# Mutating a nanobody against a Lactobacillus bacteriocin immunity protein

The target is a bacteriocin immunity protein from Lactobacillus: MLFSLFTQNKQTKSNNQEVYQDLKKFYNSFFSNIYNEMNIGRYRQIRDAIGLVMNKFDSNDHPLEYTSKLVMYIQARIALRHLRLTDEQQDLMKKLTQATKYVNLSYVYLSPIDSEKQFVNI

The starting nanobody, numbered sequentially along its chain: QVQLQESGGGLVQAGGSLRLSCAASGYTSSIVRTGWYRQAPGKEREFVAAITSDGDTNYADSVKGRFTISRDNAKNTVYLQMNSLKPEDTAVYYCAAVAFRGGRFNDYWGQGTQVTVSS

Modelled complex:
């Protein structure tokens, strides 16, 4: 039992700050010892897509909308390439999905779901 | 482009300490993450530690509590302080950086520095 869950005092006043920190943890998780020379190439596109969406936060360019698209992109890559995420990474995916469930995708929906290019165009 | 140069490797007895340095040159302001990896003969390269441009750190479980990564931004240098060294820490240690420039990420690697821990 994590007592911090009952006594946690969330002082953050911005959903964007929480999402950004989750994205940073997610990005950094792709540098762990489970990735080696033989498998890192399969995960690099996911890692870089996370980094590109983090840059949308820096520029304040629809960051939550791009986060929602990122979640869908990663799910598509996992399914198409039979990739595996760690328990920590799956937990982060759940958090990011919850944080973006009410986001209106009309502004950013027109790109193919499995294309990295959706994160580089303005 | 970014160039990385490691230094500080050498021979040390078990229980001793070493400090590795990774000096960066070129487009150093584009670096978002610098880390250390190591490779022992006959083994796969493994992650050791990393530090982001924001100062966040991450360590492999095998080195937590013994190794400390730090950065001196004025010198464009990342350090790995290695304490309580064990023979299983013997490896070539590589510095690696991730940079973001021109709308994309690129990875850069140093040439490596040998660390040998004798029993």
């Amino acid at each position: 039992m994590l007592f911090s869950l009952f006594t946690q005092n969330k002082q953050t006043k911005s959903n964007n700050q929480e999402v950004y920190q989750d994205l940073k943890k997610f990005y950094n998780s792709f540098f762990s010892n489970i990735y080696n020379e033989m498998n890192i190439g399969r995960y690099r596109q996911i890692r870089d897509a996370i980094g590109l969406v983090m840059n949308k936060f820096d520029s304040n360019d629809h960051p939550l909308e791009y986060t929602s698209k990122l979640v869908m992109y990663i799910q598509a890559r996992i399914a198409l390439r039979h990739l595996r995420l760690t328990d920590e990474q799956q937990d982060l995916m759940k958090k990011l999905t919850q944080a973006t469930k009410y986001v209106n995708l009309s502004y950013v929906y027109l790109s193919p779901i499995d294309s990295e290019k959706q994160f580089v165009n303005i | 482009q970014v160039q990385l140069q490691e230094s500080g490797g050498g021979l040390v007895q078990a229980g001793g300490s070493l400090r590795l340095s990774c000096a960066a040159s070129g487009y150093t302001s584009s670096i978002v993450r610098t880390g250390w990896y190591r490779q022992a003969p006959g083994k796969e390269r493994e992650f050791v530690a990393a530090i982001t441009s924001d100062g966040d750190t991450n360590y492999a479980d095998s080195v937590k509590g013994r190794f400390t990564i730090s950065r001196d931004n004025a010198k464009n240098t990342v350090y790995l302080q290695m304490n309580s060294l064990k023979p299983e820490d013997t490896a070539v240690y590589y510095c690696a950086a991730v940079a973001f420039r021109g709308g994309r990420f690129n990875d850069y690697w140093g040439q490596g520095t040998q660390v040998t821990v004798s029993s």

All structures and outcomes here are computed rather than measured, so real binding may differ.

## Step 1: Aspartate 107 to tyrosine

Asp107 sits in the nanobody's CDR3. The starting design has no reliable placement on the target, so this residue has no partners to report. With tyrosine, the nanobody is predicted to bind more weakly. Its placement is still uncertain, leaving no contacts to explain the result, and the starting sequence remains the working design.

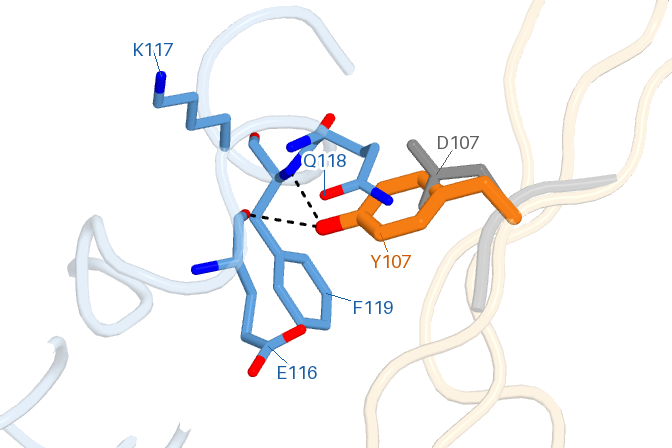
Aspartate 107 (gray) to tyrosine (orange), with the old binder laid onto the new pose and target Glu116, Lys117, Gln118 and Phe119 in blue. Throughout, dashed lines are the polar contacts of just the one model drawn; the text counts only contacts that most of the models share.

## Step 2: Phenylalanine 100 to leucine

Phe100, also in CDR3 and without assignable contacts, trades its ring for a smaller branched side chain. Weaker binding is predicted, and the mutation is dropped. Neither version settles convincingly on the target, so the structures offer no reason.

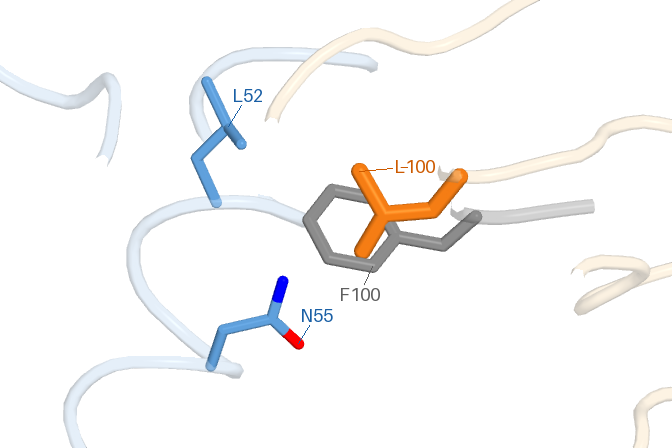
Phenylalanine 100 to leucine, shown with target Leu52 and Asn55.

## Step 3: Asparagine 58 to phenylalanine

Asn58 is a small polar residue in CDR2, with no defined partner in the starting design. The phenylalanine variant is predicted to bind far more tightly and becomes the working design.

The nanobody now has a credible position, with Phe58 resting against Asn28 on a target helix. A ring offers a broader packing surface than a short amide, which probably helps fix CDR2 in place.

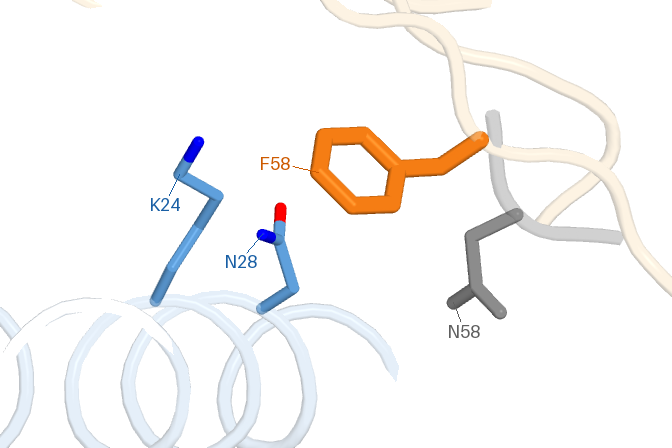
Asparagine 58 to phenylalanine, shown with target Lys24 and Asn28.

## Step 4: Phenylalanine 105 to threonine

In the working design, Phe105 of CDR3 lies against target Asp48, Gly51 and Leu52. Threonine here is predicted to make the nanobody bind far more weakly, so Phe105 stays.

The variant no longer docks reliably. Because glycine has no side chain, target Gly51 should leave a shallow hollow on its helix. A flat ring can cover such a spot, whereas threonine is probably too short.

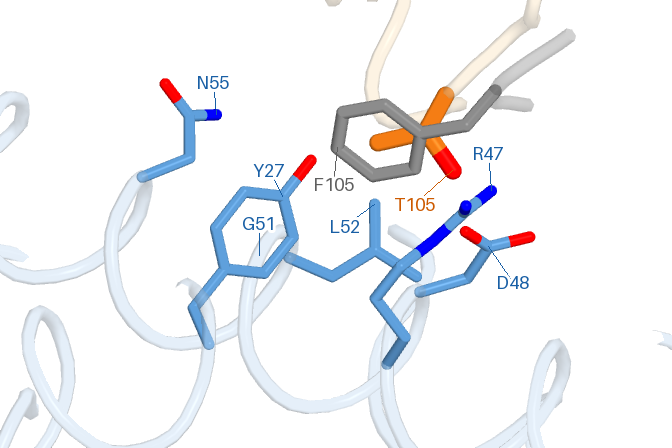
Phenylalanine 105 to threonine, with target residues including Asp48, Gly51 and Leu52.

## Step 5: Aspartate 107 to valine

The nanobody's Asp107 now forms salt bridges with target Arg44 and Arg47. Swapping it for valine gives a design predicted to bind much more weakly, and the aspartate is kept.

No trustworthy arrangement of the complex remains. Valine is close to aspartate in size but has neither charge nor side-chain hydrogen bonding, so it likely leaves both arginines without their partner.

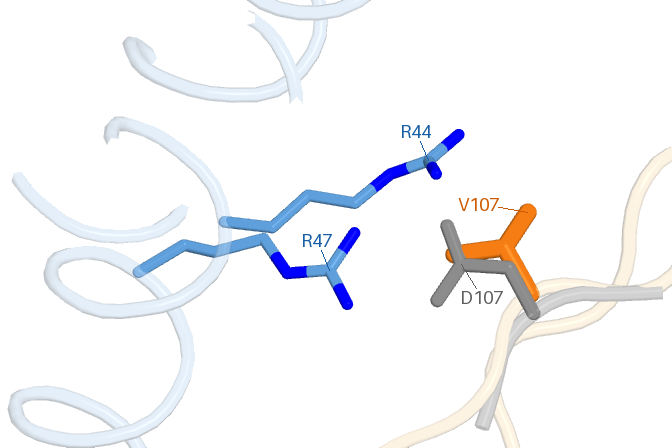
Aspartate 107 to valine, with the variant laid onto the earlier design's pose beside target Arg44 and Arg47.

## Step 6: Aspartate 107 to glutamine

The same aspartate, paired with target Arg44 and Arg47, becomes a longer, neutral amide. Predicted binding is far weaker, and the working design is unchanged.

This variant also lacks a dependable placement. Glutamine can form hydrogen bonds, so its result, together with valine's, suggests that polarity is not enough and that the negative charge matters. The extra length may also contribute.

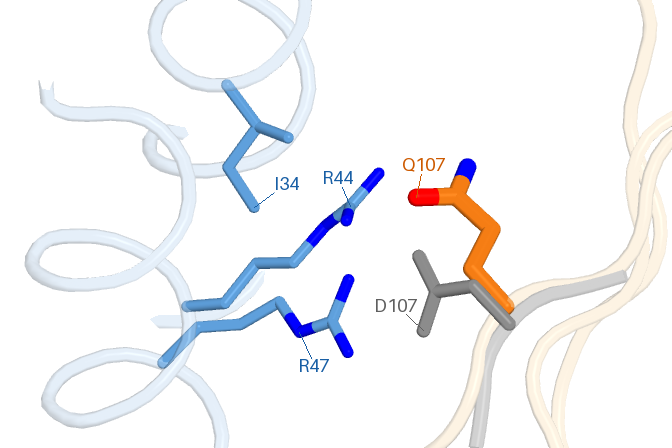
Aspartate 107 to glutamine, with the variant laid onto the earlier design's pose beside target Ile34, Arg44 and Arg47.

## Step 7: Phenylalanine 58 to tyrosine

This mutation adds a hydroxyl to the CDR2 ring that rests on target Asn28. The resulting nanobody is predicted to bind more tightly, and Tyr58 is carried forward.

Tyrosine contacts the same Asn28, so no new partner accounts for the gain. One possibility is that it preserves the ring's packing while its polar tip better suits this polar patch of the target.

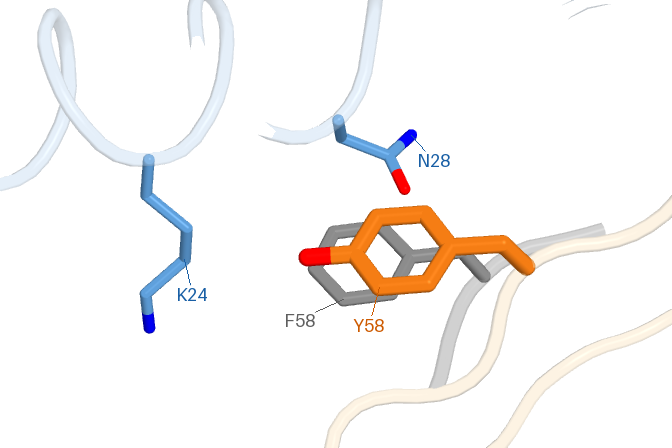
Phenylalanine 58 to tyrosine, shown with target Lys24 and Asn28.

## Step 8: Phenylalanine 100 to leucine

The mutation from step 2 is now made in the Tyr58 design, where Phe100 presses against target Leu52. The variant is predicted to bind far more weakly and is set aside.

With leucine, the nanobody's position becomes uncertain. Both side chains are hydrophobic, so the contact with target Leu52 seems to depend on the reach or flat shape of the ring.

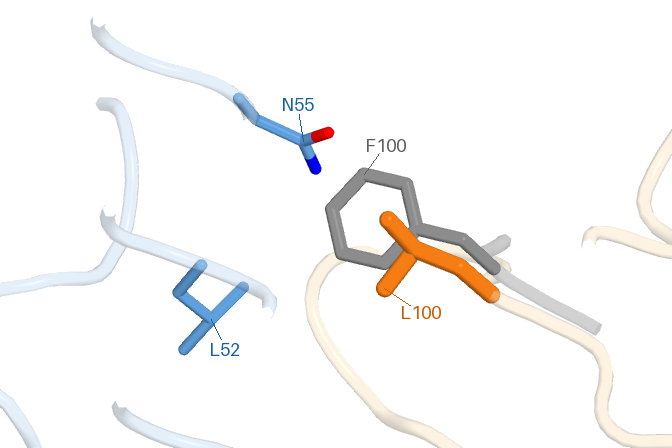
Phenylalanine 100 to leucine, with Leu52 and Asn55 of the target drawn.

## Step 9: Arginine 33 to tyrosine

Arg33 in the nanobody's CDR1 hydrogen bonds to target Asn28 and leans on target Phe31. With tyrosine in its place, predicted binding weakens sharply, so the arginine stays.

The variant has no well-defined binding mode. Arginine combines a long, flexible stem with a flat tip that donates hydrogen bonds. The stiffer tyrosine probably cannot satisfy both target residues at once.

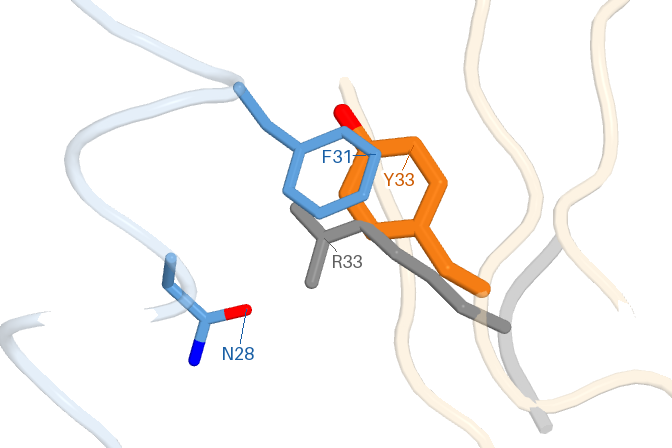
Arginine 33 to tyrosine, shown with target Asn28 and Phe31.

## Step 10: Valine 98 to tyrosine

Val98 in CDR3 also touches target Phe31. The much larger tyrosine is predicted to leave binding about the same, and the working design keeps valine.

Tyr98 contacts target Tyr27, Phe31 and Arg47, and hydrogen bonds to target Arg47 and Asp48. Elsewhere, nanobody Tyr37 gains a hydrogen bond to the backbone of target Phe31, while the backbone of nanobody Phe47 loses one to target Asn33. That loss, or the cost of burying polar groups, may offset the gains. A longer list of contacts need not mean tighter predicted binding.

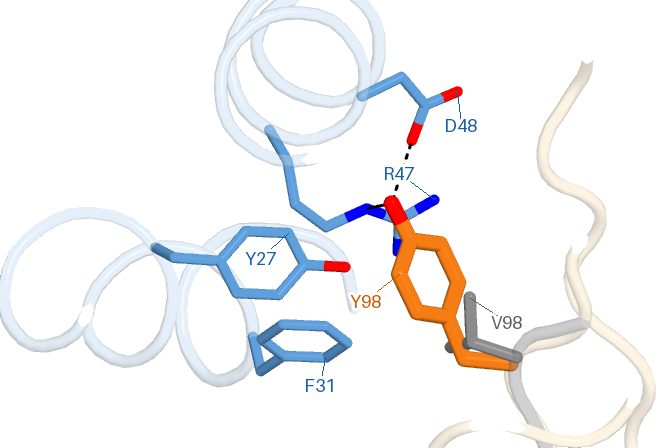
Valine 98 to tyrosine, shown with target Tyr27, Phe31, Arg47 and Asp48.

## Step 11: Threonine 52 to arginine

Thr52 in CDR2 makes no consistent contact with the target. With arginine, the nanobody is predicted to bind more tightly, and Arg52 joins Tyr58 in the working design.

The longer side chain reaches target Lys24 and lies against it, although this brings two positive charges close together. Packing between the side chains may outweigh the repulsion, especially as the nanobody's Asp54 and Asp56 both pair with that lysine and could soften the local charge.

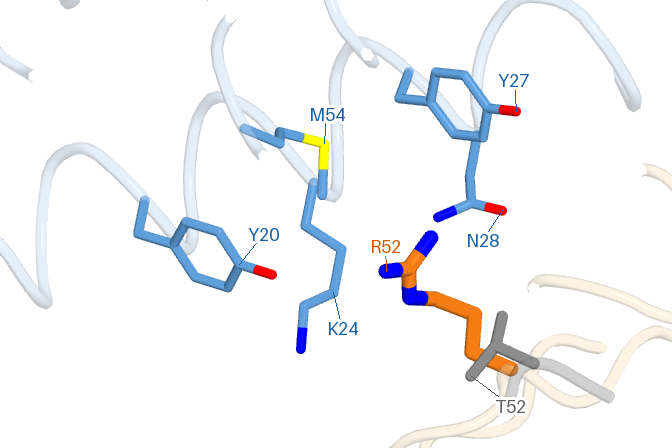
Threonine 52 to arginine, with target residues including Tyr20, Lys24 and Tyr27.

## Step 12: Phenylalanine 105 to leucine

Phe105, which covers target Asp48, Gly51 and Leu52, is changed to a residue larger and greasier than the earlier threonine. This design is predicted to bind far more weakly and is not kept.

Its placement on the target is unresolved. As leucine does not substitute either, the surface around target Gly51 appears to need a broad, flat side chain as well as a nonpolar one.

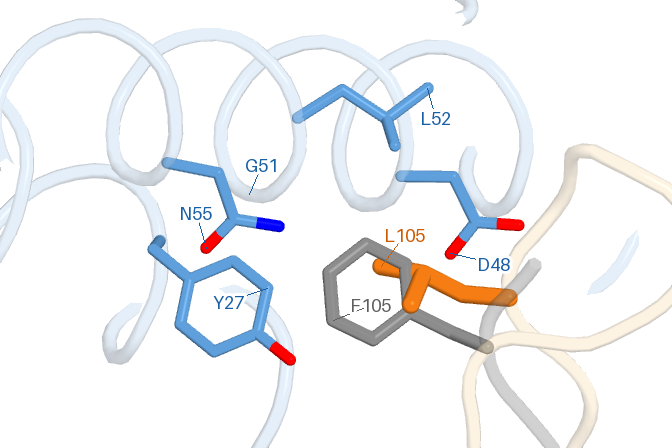
Phenylalanine 105 to leucine, with target residues including Asp48, Gly51 and Leu52.

## Step 13: Phenylalanine 100 to leucine

With Arg52 and Tyr58 both present, the nanobody's Phe100 still sits against target Leu52. Mutating it to leucine makes predicted binding much weaker, and phenylalanine is retained.

The complex again loses its defined arrangement. Leucine has now fared worse in three backgrounds, which suggests that the gains in CDR2 cannot replace what this CDR3 ring provides.

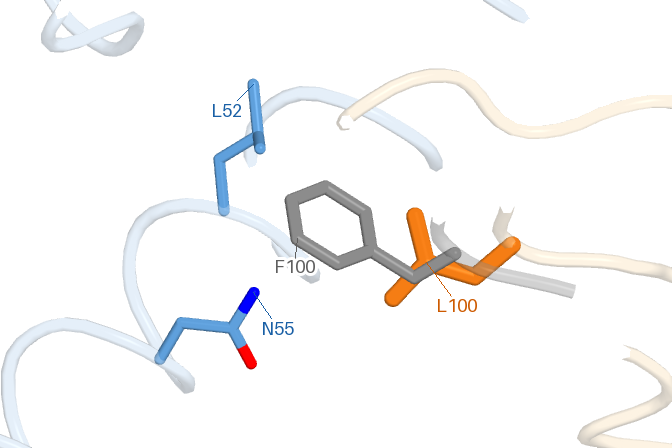
Phenylalanine 100 to leucine, alongside target Leu52 and Asn55.

## Step 14: Arginine 33 to phenylalanine

Arg33, with its hydrogen bond to target Asn28 and its contact with target Phe31, is replaced by a nonpolar ring. The nanobody is predicted to bind far more weakly, so the mutation is discarded.

No new contacts can be assigned with confidence. Phenylalanine could in principle stack on target Phe31, but its side chain cannot supply the hydrogen bond, and it may share tyrosine's problem of shape.

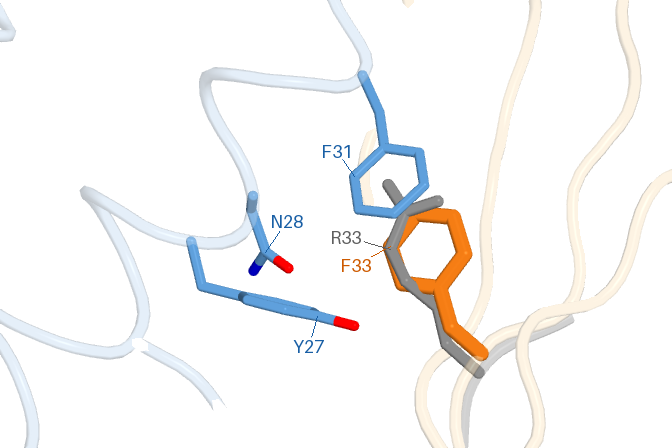
Arginine 33 to phenylalanine, shown with target Tyr27, Asn28 and Phe31.

## Step 15: Aspartate 56 to glutamine

Asp56 in CDR2 forms a salt bridge with target Lys24. Far weaker binding is predicted for the glutamine variant, and Asp56 stays.

The nanobody no longer finds a clear position, even though Asp54 remains. Removing the charge eliminates a salt bridge and may also expose the repulsion between nanobody Arg52 and target Lys24. The mutation is tested only with Arg52 present, so these effects cannot be separated.

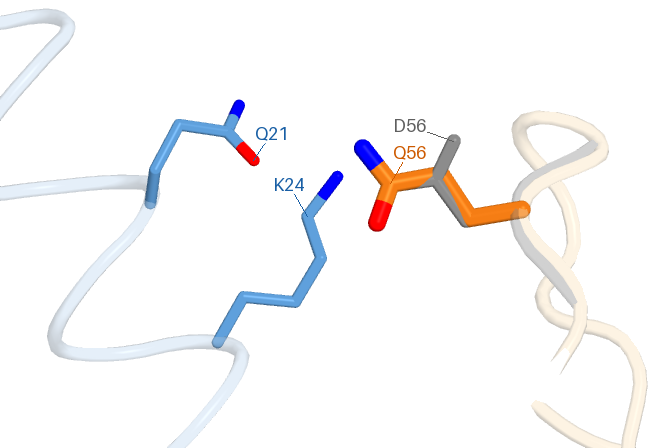
Aspartate 56 to glutamine, with the variant laid onto the earlier design's pose beside target Gln21 and Lys24.

## Step 16: Arginine 33 to tryptophan

Here the arginine that spans target Asn28 and Phe31 becomes a large ring system with its own hydrogen bond donor. The variant is predicted to bind much more weakly, leaving the working design as it is.

It cannot be placed reliably. All three aromatic replacements give this result whether or not they can donate a hydrogen bond, which points to arginine's flexible reach, or possibly its charge.

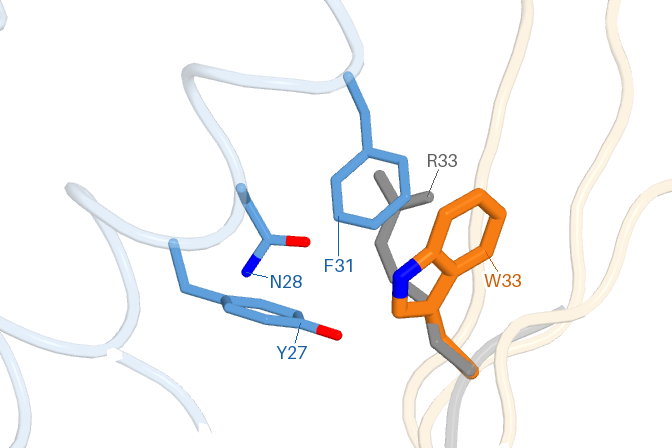
Arginine 33 to tryptophan, with the variant laid onto the earlier design's pose beside target Tyr27, Asn28 and Phe31.

## Step 17: Phenylalanine 105 to tyrosine

A hydroxyl is added to the CDR3 ring lying across target Asp48, Gly51 and Leu52. Predicted binding falls steeply, and Phe105 is kept.

The docking becomes uncertain, so the cause can only be inferred. The hydroxyl may crowd the target or be buried without a partner. The same change helps at position 58, so its value evidently depends on the ring's surroundings.

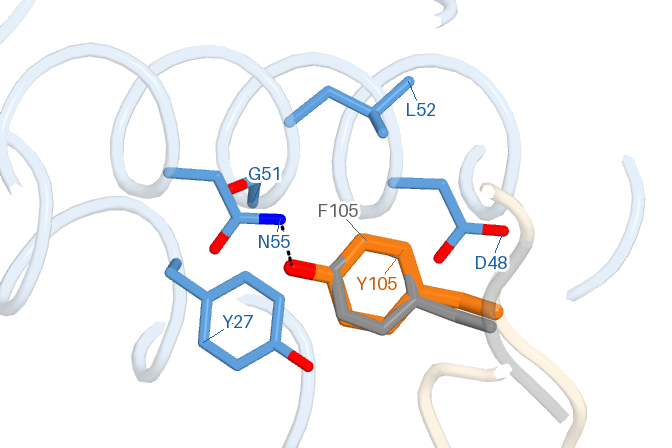
Phenylalanine 105 to tyrosine, shown with target Tyr27, Asp48, Gly51, Leu52 and Asn55.

## What this target wants from a binder

The best design overall is the one from step 11, carrying threonine 52 to arginine and asparagine 58 to tyrosine. It is predicted to bind far more tightly than the start, with a confidently modelled interface on a mostly helical surface.

Its sequence: QVQLQESGGGLVQAGGSLRLSCAASGYTSSIVRTGWYRQAPGKEREFVAAIRSDGDTYYADSVKGRFTISRDNAKNTVYLQMNSLKPEDTAVYYCAAVAFRGGRFNDYWGQGTQVTVSS

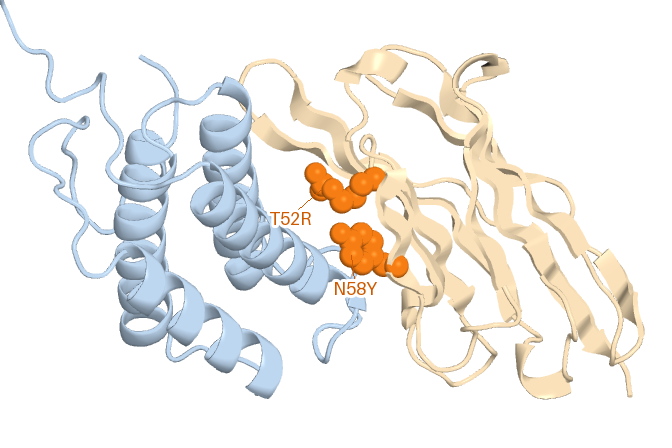
The whole final complex, with the target pale blue, the nanobody pale orange and the side chains that differ from the start as orange spheres.

In CDR2, the predictions favor an aromatic residue at position 58 against target Asn28, with tyrosine ahead of phenylalanine. They also favor arginine over threonine at 52 and an acidic residue at 56, both meeting target Lys24. Nanobody Asp54 pairs with that lysine too, while framework Glu44 hydrogen bonds to target Asn36 and framework Phe47 touches target Ser32, but none of these three is tested by mutation.

In the other loops, they favor arginine at 33 for target Asn28 and Phe31, phenylalanines at 100 and 105 for the helix around target Gly51 and Leu52, and aspartate at 107 for target Arg44 and Arg47. Position 98 accepts valine or tyrosine about equally.

The mutations to avoid, by these predictions, are neutral replacements for Asp56 or Asp107, aromatic replacements for Arg33, smaller side chains at Phe100 or Phe105, and even an added hydroxyl on Phe105.